Fitting an antibody to the strands and loops of a dihydrofolate reductase

This site on dihydrofolate reductase from Alphaproteobacteria posed a mixed chemical problem. Its strands offered nonpolar side chains to bury, while charged groups and exposed loop backbone nearby would need polar partners once water was displaced.

Target sequence: MLNPWPSDAKFQMGDYAAKKGRASWRGKIVGWYRTDLTNLGYAIESYFEPGSVQIYPETAIEMWMPPRSD

Starting antibody Fv, with heavy and light variable domains: VH: EVQLVQSGAEVKKPGASVKVSCKASGYTFFIATVHWVRQAPGQGLEWIGYIIPVFGYTTYRRKFQGRVTMTADTSTSTVYMELSSLRSEDTAVYYCARQEATTDDGDKAIYWGQGTLVTVSS VL: DVQVTQSPSSLSASVGDRVTITCRSSQSLLKDDGNRYLSWYLHKPGKAPQLLIYEASKRASGVPDRFSGSGSGTDFTLTISSLQPEDFATYYCQQSVVGTRTFGQGTKVEIK

In silico complex, binder last:
């Protein structure tokens, strides 16, 4: 059984999100974390390079929609 | 600072299994992707698979499907790779590798374990 | 799996030489974000591999300027502009465009 998703989370497993700002990481949310310095953050698997994952605090990411295949 | 420390060398007989550990420092370990790569004597590098520890999601190279299992223990910041039905061809140095999971547009960095020699002999 | 093939398998060169290694992929590594998902690694006996180049042309942290990468969607080149004694190693390209990874067979660079 997986650890429960935090009730205070703005994003859920499988949501598409992108890092805010100039250098952009984007893809699918695959996990969450907390540390002494970060109340809630997420792991994002790259849309363009599967298996590559970066982490960002909740405040550093935004909803993103992958392009349609047309 | 991220450091990856692997378990010690193993000597195994054909048909046995080996489980290699890779312990990471730092409290963000469980969300980074950990890859396993091996090099047999006189051979090139061979990618085995990866695990995303927090989710337990794995992807294996097809030739290892059915013989390899990767697991993670987030409470100890440790990833394991188990290879079963060992053959002499599995003799190799096995490495774990973690891409630094930080923010931003900085240079990419990959941290590697020191390697674990697995010897399969009669 | 996506196959990548390197050329040459080995070469000998002198300190100061310009060295070129090529890597060809069985399918395009170019994605819709404009990036080419090919990496180059350096590997010396007794040491862990070291990332040199990612996304075809970006130098990894701490990698000297003499290393550069370029490429199209299927054909890629690693260039060492002025070979140094510490560059004696085996070099590998790696694709990361699909869920799996594939290394090339390697190119051994020997310093004459």
């Amino acid at each position: 059984m997986l650890n429960p998703w935090p009730s205070d989370a703005k994003f859920q497993m499988g949501d598409y999100a992108a890092k805010k700002g100039r250098a952009s990481w984007r893809g699918k949310i695959v996990g969450w974390y907390r540390t002494d310095l970060t109340n809630l953050g997420y792991a994002i698997e790259s849309y363009f390079e599967p298996g590559s994952v970066q982490i960002y605090p909740e405040t550093a990411i935004e909803m993103w929609m992958p392009p349609r295949s047309d | 600072e991220v450091q990856l420390v692997q378990s010690g060398a193993e000597v195994k007989k054909p048909g046995a299994s080996v489980k290699v550990s890779c312990k990471a420092s730092g409290y963000t370990f469980f969300i980074a992707t950990v890859h396993w790569v091996r090099q047999a004597p006189g051979q090139g590098l061979e990618w085995i698979g990866y695990i995303i520890p927090v989710f337990g999601y794995t992807t294996y190279r097809r030739k290892f499907q059915g013989r390899v299992t990767m697991t993670a223990d987030t409470s100890t910041s440790t990833v394991y790779m188990e290879l079963s039905s060992l053959r002499s061809e599995d003799t190799a140095v096995y490495y774990c590798a973690r891409q630094e999971a930080t923010t931003d547009d900085g240079d990419k960095a990959i941290y590697w374990g020191q390697g674990t020699l697995v010897t399969v002999s009669s | 799996d996506v196959q990548v093939t390197q050329s040459p398998s080995s070469l000998s060169a002198s300190v100061g030489d310009r060295v070129t290694i090529t890597c060809r992929s069985s399918q395009s590594l170019l994605k819709d974000d404009g990036n080419r998902y090919l990496s180059w690694y350096l590997h010396k006996p007794g040491k862990a591999p070291q990332l040199l180049i990612y996304e075809a042309s970006k130098r990894a942290s701490g990698v000297p300027d003499r290393f550069s990468g370029s490429g199209s969607g299927t054909d890629f080149t690693l260039t060492i502009s002025s070979l140094q004694p510490e560059d004696f190693a085996t070099y590998y390209c790696q694709q990361s465009v699909v869920g799996t990874r594939t290394f090339g067979q390697g190119t051994k660079v020997e310093i004459k």

Numbering runs sequentially along each chain, and antibody residues are marked heavy or light. All structures, and all judgments of whether binding rose, fell or held steady, were computed rather than measured.

In the starting model, the heavy chain covered target Y33, A43, G51, V53 and I55, while the light chain gathered around target F48, E49 and P50. Each candidate was built on and compared with the current lead, the best design up to that point.

Once light D33K/N35K was introduced, the antibody became a much tighter binder in the prediction. Light N35 had lacked a steady partner, whereas the longer lysine hydrogen-bonded to the backbone of target S24. Light position 33 gave up contact with target F48 and placed a positive charge near target R26, normally an unfavorable pairing. Neither mutation could be credited alone, and both were carried forward.

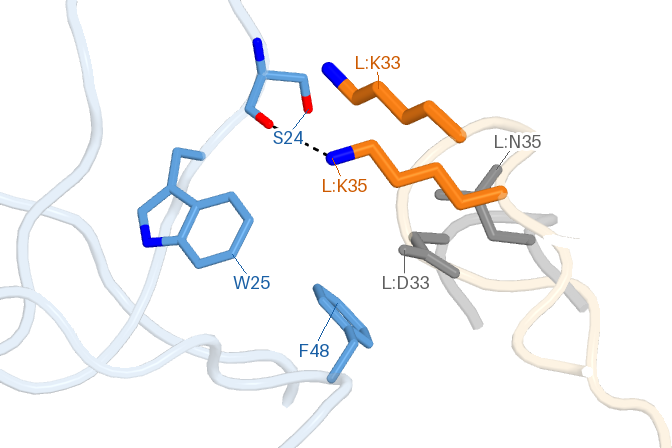
Light D33K/N35K near target S24, W25 and F48, with old side chains gray, new ones orange and target residues blue. The close-ups each come from a single predicted structure, whose polar contacts are dashed; a bond that most other predictions lack is treated as absent in the text.

As a variant of the current lead, heavy F30I was predicted to be a far weaker binder. The phenylalanine had rested against target Y33, but isoleucine found no lasting contact and the antibody docked differently. The ring may have helped set the orientation, and it was retained.

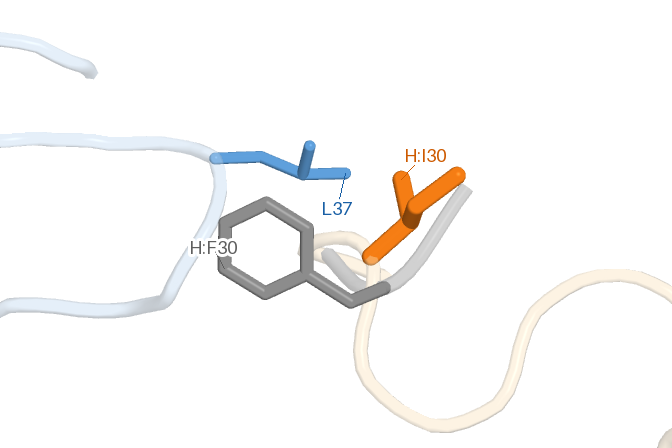
Heavy F30I with target L37, the old binder laid onto the new pose.

The next mutation was light S96Y, and the modelled hold on the target was neither tighter nor looser. Tyrosine still touched target E49 but lost the serine's hydrogen bond to it, suggesting that this bond was dispensable. The lead kept serine.

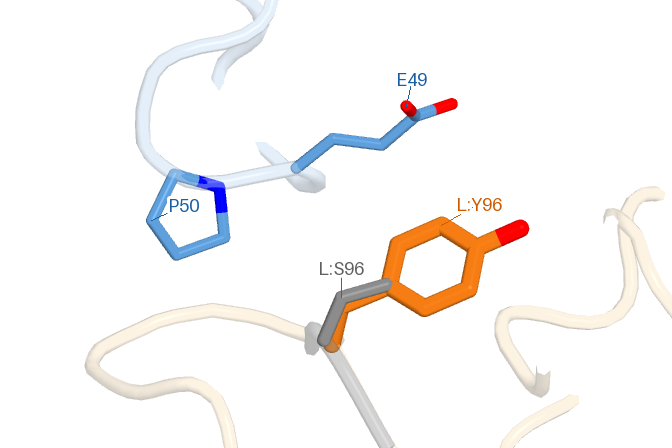
Light S96Y beside target E49 and P50.

Where light K35V was made, predicted affinity fell sharply. The lysine had bonded to the backbone of target S24, and with valine the antibody could not be placed reliably. A short, branched side chain may have suited this loop poorly, though no contacts could confirm that. Lysine stayed.

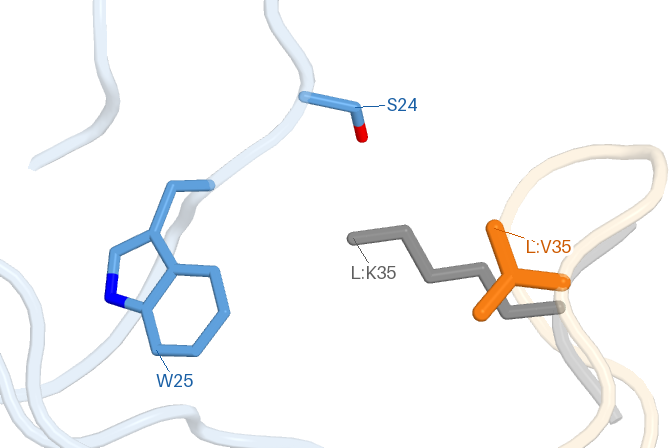
Light K35V laid onto the earlier design's pose, near target S24 and W25.

For heavy Y57M, the computed binding outlook was neutral. Methionine preserved the tyrosine's packing against target V30 while giving up its hydrogen bond to target E45. Nonpolar contact therefore seemed the more useful part of this residue's job. The mutation was not adopted.

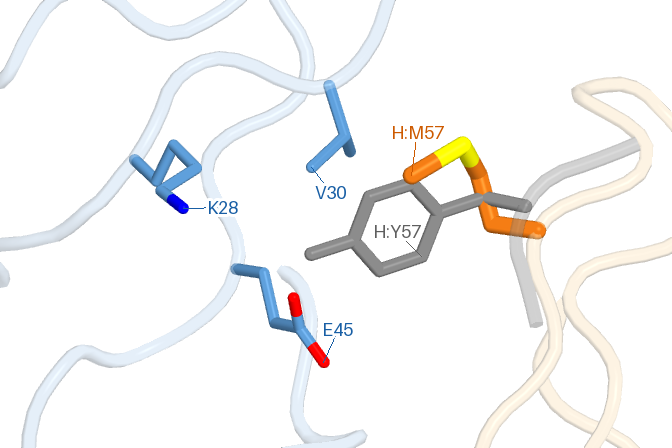
Heavy Y57M with target K28, V30 and E45.

Following heavy F55I, predicted affinity decreased greatly relative to the current lead. The ring had lain across target V30, G31 and A43, whereas isoleucine only grazed target W32, Y33, A43, V53 and I55 in an altered pose. Glycine and alanine leave a shallow surface that a flat ring probably covered better. Phenylalanine remained.

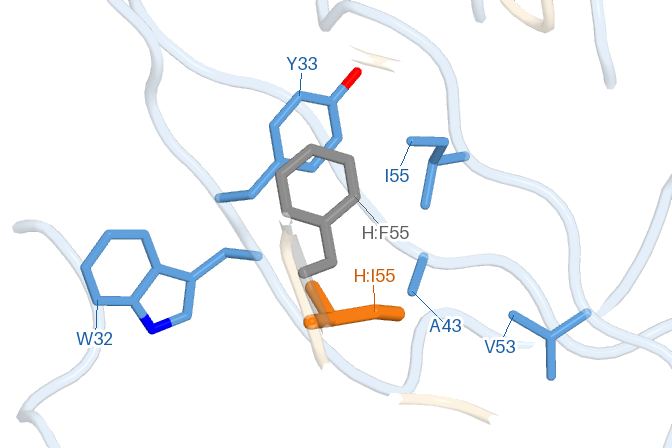
Heavy F55I with target W32, Y33, A43, V53 and I55, the old binder laid onto the new pose.

With heavy T33V/Q99T in place, the antibody became a weaker binder in the model. Valine touched target G51 and V53 but lacked the hydroxyl through which heavy T33 had bonded to the target G51 backbone. Heavy position 99 made only glancing contact before and after. The lost bond was a plausible cost, but the mutations were not separated, and both were dropped.

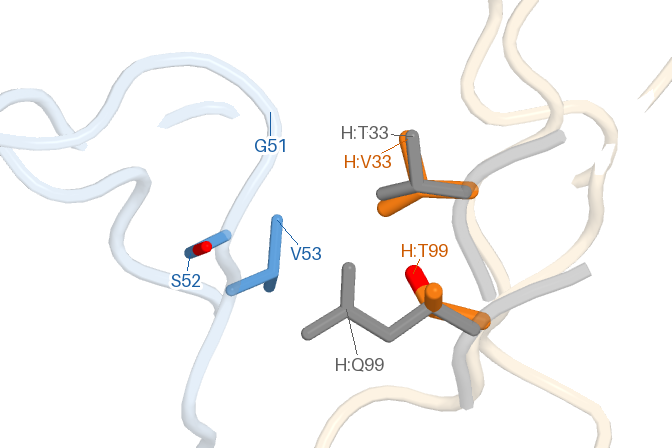
Heavy T33V/Q99T around target G51, S52 and V53.

The heavy T103S candidate was predicted to bind about as well as the current lead. Threonine had brushed target Q54, I55 and Y56, and serine bonded to target Y56 through its own backbone. An added hydrogen bond need not help, since it usually replaces one to water. The lead was unchanged.

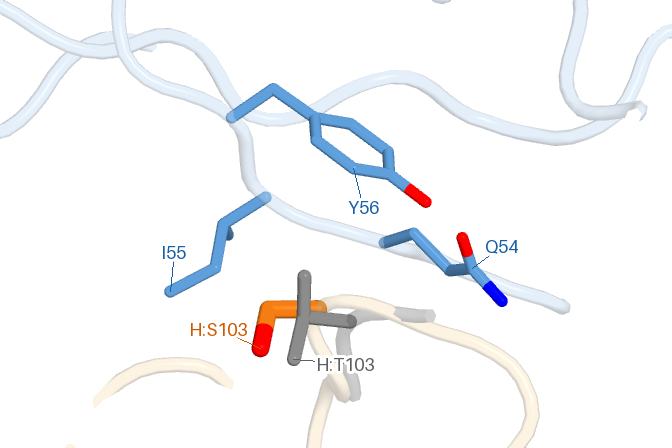
Heavy T103S alongside target Q54, I55 and Y56.

The effect of light V98P on the antibody's computed hold was to tighten it. Valine had shared a backbone hydrogen bond with target F48, while proline lay against target Y47. Elsewhere, light D32 gained packing against target R26 and heavy H35 against target G51, although heavy F30 lost its contact with target Y33. Proline restricts the backbone and may have shaped the loop to fit. This candidate became the lead.

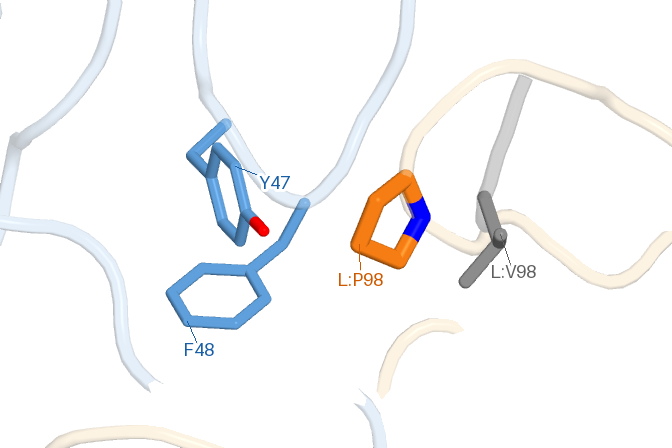
Light V98P next to target Y47 and F48.

Where light D32S was made, predicted affinity was preserved. Aspartate had formed a salt bridge with target R26 and a hydrogen bond with target S24, whereas serine merely skimmed target R26 and F48. The bond from light K35 to target S24 also disappeared, so its loss alone probably did not explain the light K35V result. The lead kept aspartate.

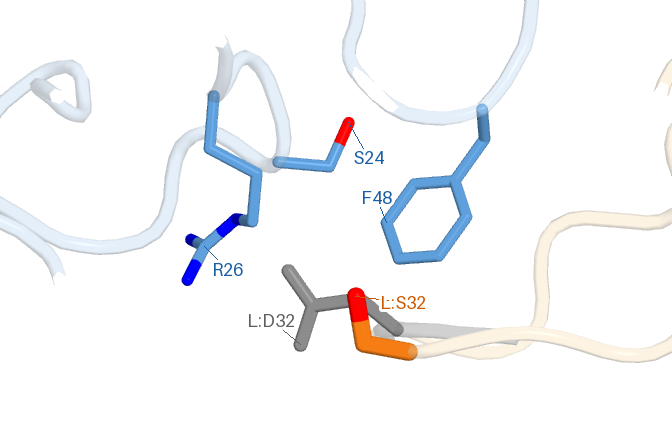
Light D32S with target S24, R26 and F48.

For heavy Y57A/light D32S, the modelled binding outlook was negative. Alanine lost the tyrosine's contact with target V30, and the serine touched target F48 without the aspartate's polar bonds. Because light D32S alone had been neutral, suspicion fell on heavy Y57A: methionine had reached target V30, but alanine seemed too short. The pair was set aside.

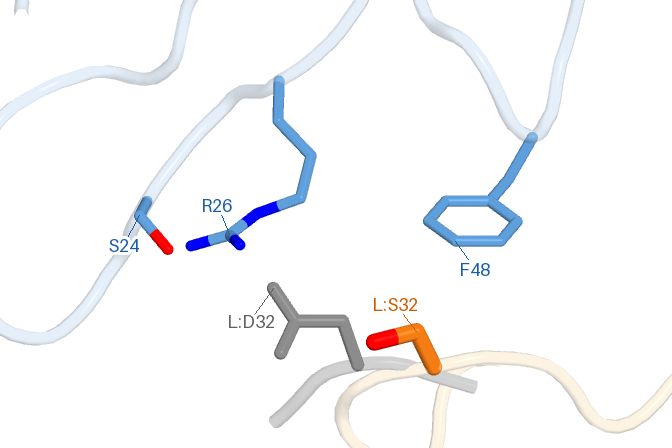
The light D32S mutation of this pair, near target S24, R26 and F48.

After light K33D/S96P, predicted affinity was maintained. In the current lead, light K33 bonded to the backbone of target G21 and R22 but sat near the positive target R26. Aspartate traded these interactions for contact with target F48, while proline, like serine, lay against target E49. Unless the two effects cancelled, neither position was demanding. Neither mutation was kept.

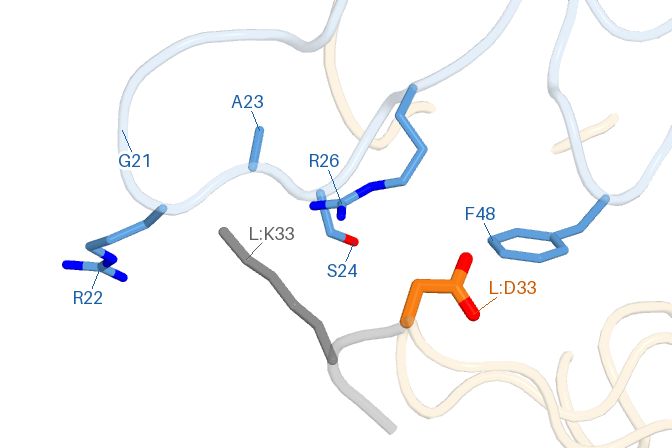
Light K33D among target G21, R22, S24, R26 and F48.

Once heavy Y50A/light R101S was introduced, the antibody was expected to bind far more weakly. Heavy Y50 had bonded to target E45 and covered target P50 and G51, while light R101 had bonded to target S52 and the target P50 backbone. Shortening both left no dependable docking arrangement, perhaps because this target loop lost support from both chains at once. Their separate shares were unknown, and both original residues stayed.

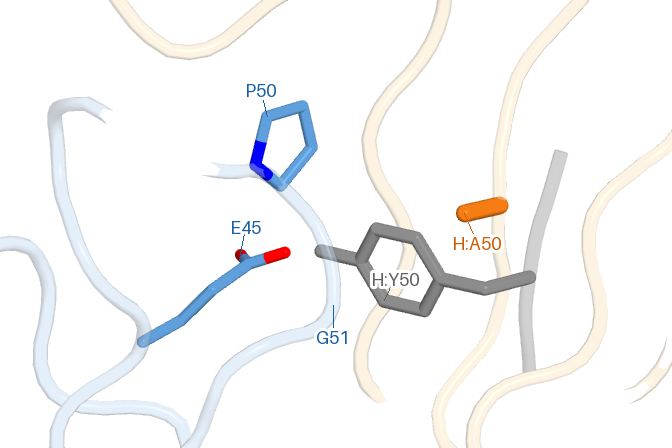
Heavy Y50A with target E45, P50 and G51.

As a variant of the current lead, heavy D104H was a stronger binder in the prediction. Aspartate had bonded through its backbone to target Q54, while histidine only brushed target Q54 and Y56. Heavy Q99 gained a hydrogen bond to target S52, so the loop may have settled differently, but the histidine's own contacts did not explain the gain. The mutation was carried forward.

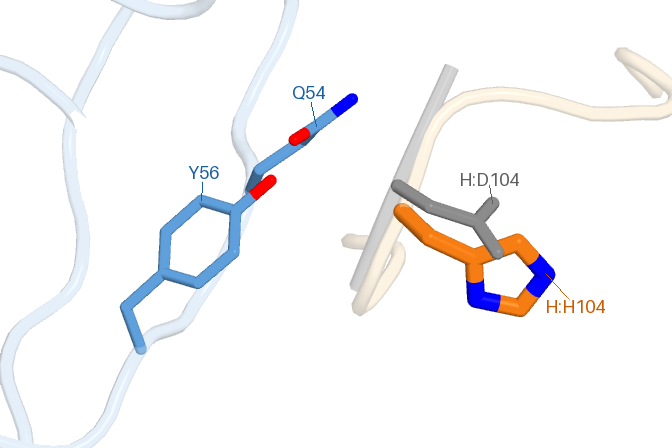
Heavy D104H beside target Q54 and Y56.

The mutation light R101W left the modelled hold on the target looser. Tryptophan kept both the packing and the backbone hydrogen bond at target P50, but lost the arginine's bond to target S52. Bonds from heavy Q99 to target S52 and heavy D105 to target Q54 vanished too. Arginine apparently supported a polar network that bulk could not replace, and it was retained.

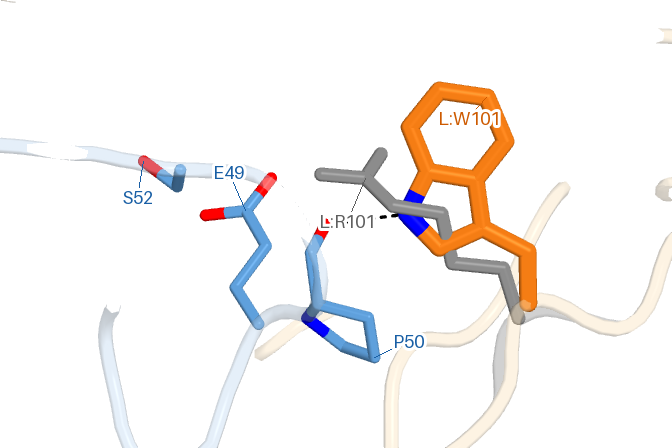
Light R101W near target E49, P50 and S52.

Where heavy F55S was made, computed affinity dropped steeply. Phenylalanine had covered target V30, G31, W32 and A43, and the serine candidate yielded no trustworthy pose. Together with the isoleucine result, this suggested a need for a broad aromatic face. The lead stood.

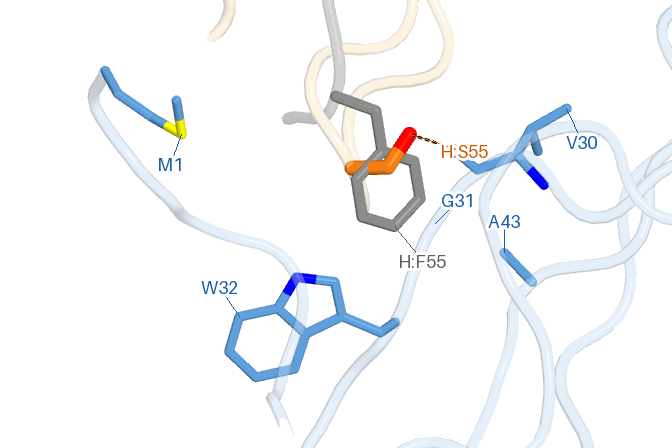
Heavy F55S with target V30, G31, W32 and A43.

The predicted binding outlook for light T100S was neutral. Both side chains made only fleeting contact with target P50, so the threonine's methyl group probably contributed little. The mutation was not taken up.

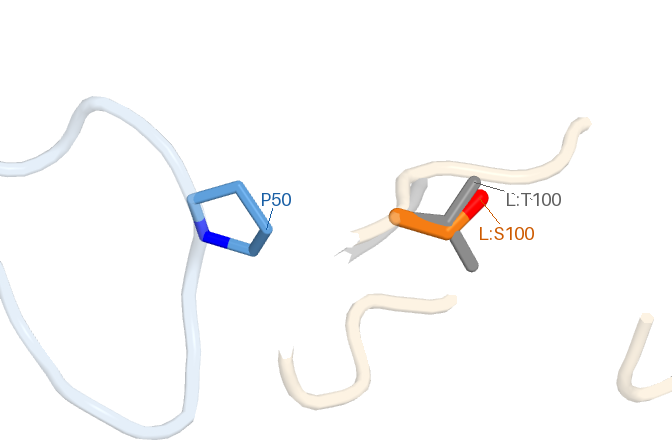
Light T100S beside target P50.

Following heavy I52W, expected affinity decreased sharply against the current lead. Isoleucine had rested on target V30, whereas tryptophan reached target A43 and V53. Heavy F55 lost its contacts with target V30 and A43 and met target M13 instead. The larger ring seemed to have crowded a useful neighbor out of place, and isoleucine was kept.

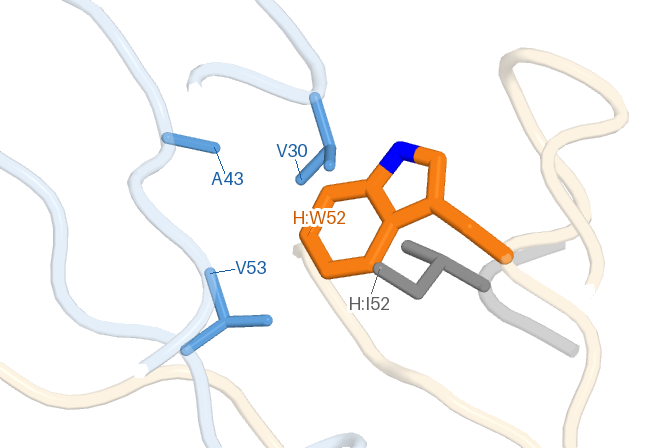
Heavy I52W with target V30, A43 and V53.

The best design overall combined light D33K/N35K/V98P with heavy D104H. It was predicted to bind far better than the start, with a confidently modelled interface.

Its sequence: VH: EVQLVQSGAEVKKPGASVKVSCKASGYTFFIATVHWVRQAPGQGLEWIGYIIPVFGYTTYRRKFQGRVTMTADTSTSTVYMELSSLRSEDTAVYYCARQEATTHDGDKAIYWGQGTLVTVSS VL: DVQVTQSPSSLSASVGDRVTITCRSSQSLLKDKGKRYLSWYLHKPGKAPQLLIYEASKRASGVPDRFSGSGSGTDFTLTISSLQPEDFATYYCQQSVPGTRTFGQGTKVEIK

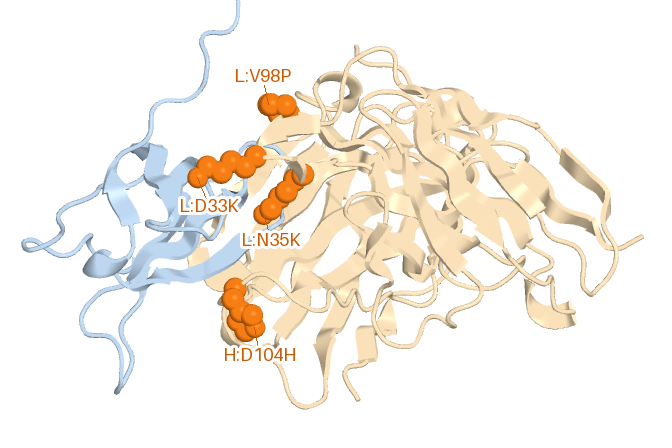
The whole final complex, with the target pale blue, the binder pale orange and side chains that differ from the start as orange spheres.

On the target's strands, the predictions favored closely fitted nonpolar coverage. That meant aromatic rings at heavy 55, over target V30, G31, W32 and A43, and at heavy 30, beside target Y33. Around target V30, they favored isoleucine over tryptophan at heavy 52 and a side chain with reach, tyrosine or methionine, at heavy 57.

Around the target loop from Y47 to S52, they favored proline at light 98 and the hydrogen-bonding arginine at light 101. Keeping the hydroxyl-bearing heavy T33 and heavy Y50 also looked prudent, although each was changed only as part of a pair. Lysine was preferred to valine at light 35, near target S24, and histidine to aspartate at heavy 104, for less certain reasons.

Light 32, 33, 96 and 100 and heavy 103 tolerated the alternatives tried. The changes to avoid, according to the predictions, were replacing the key phenylalanines with smaller side chains, adding bulk that displaced them, and stripping polar partners from target P50, G51 and S52.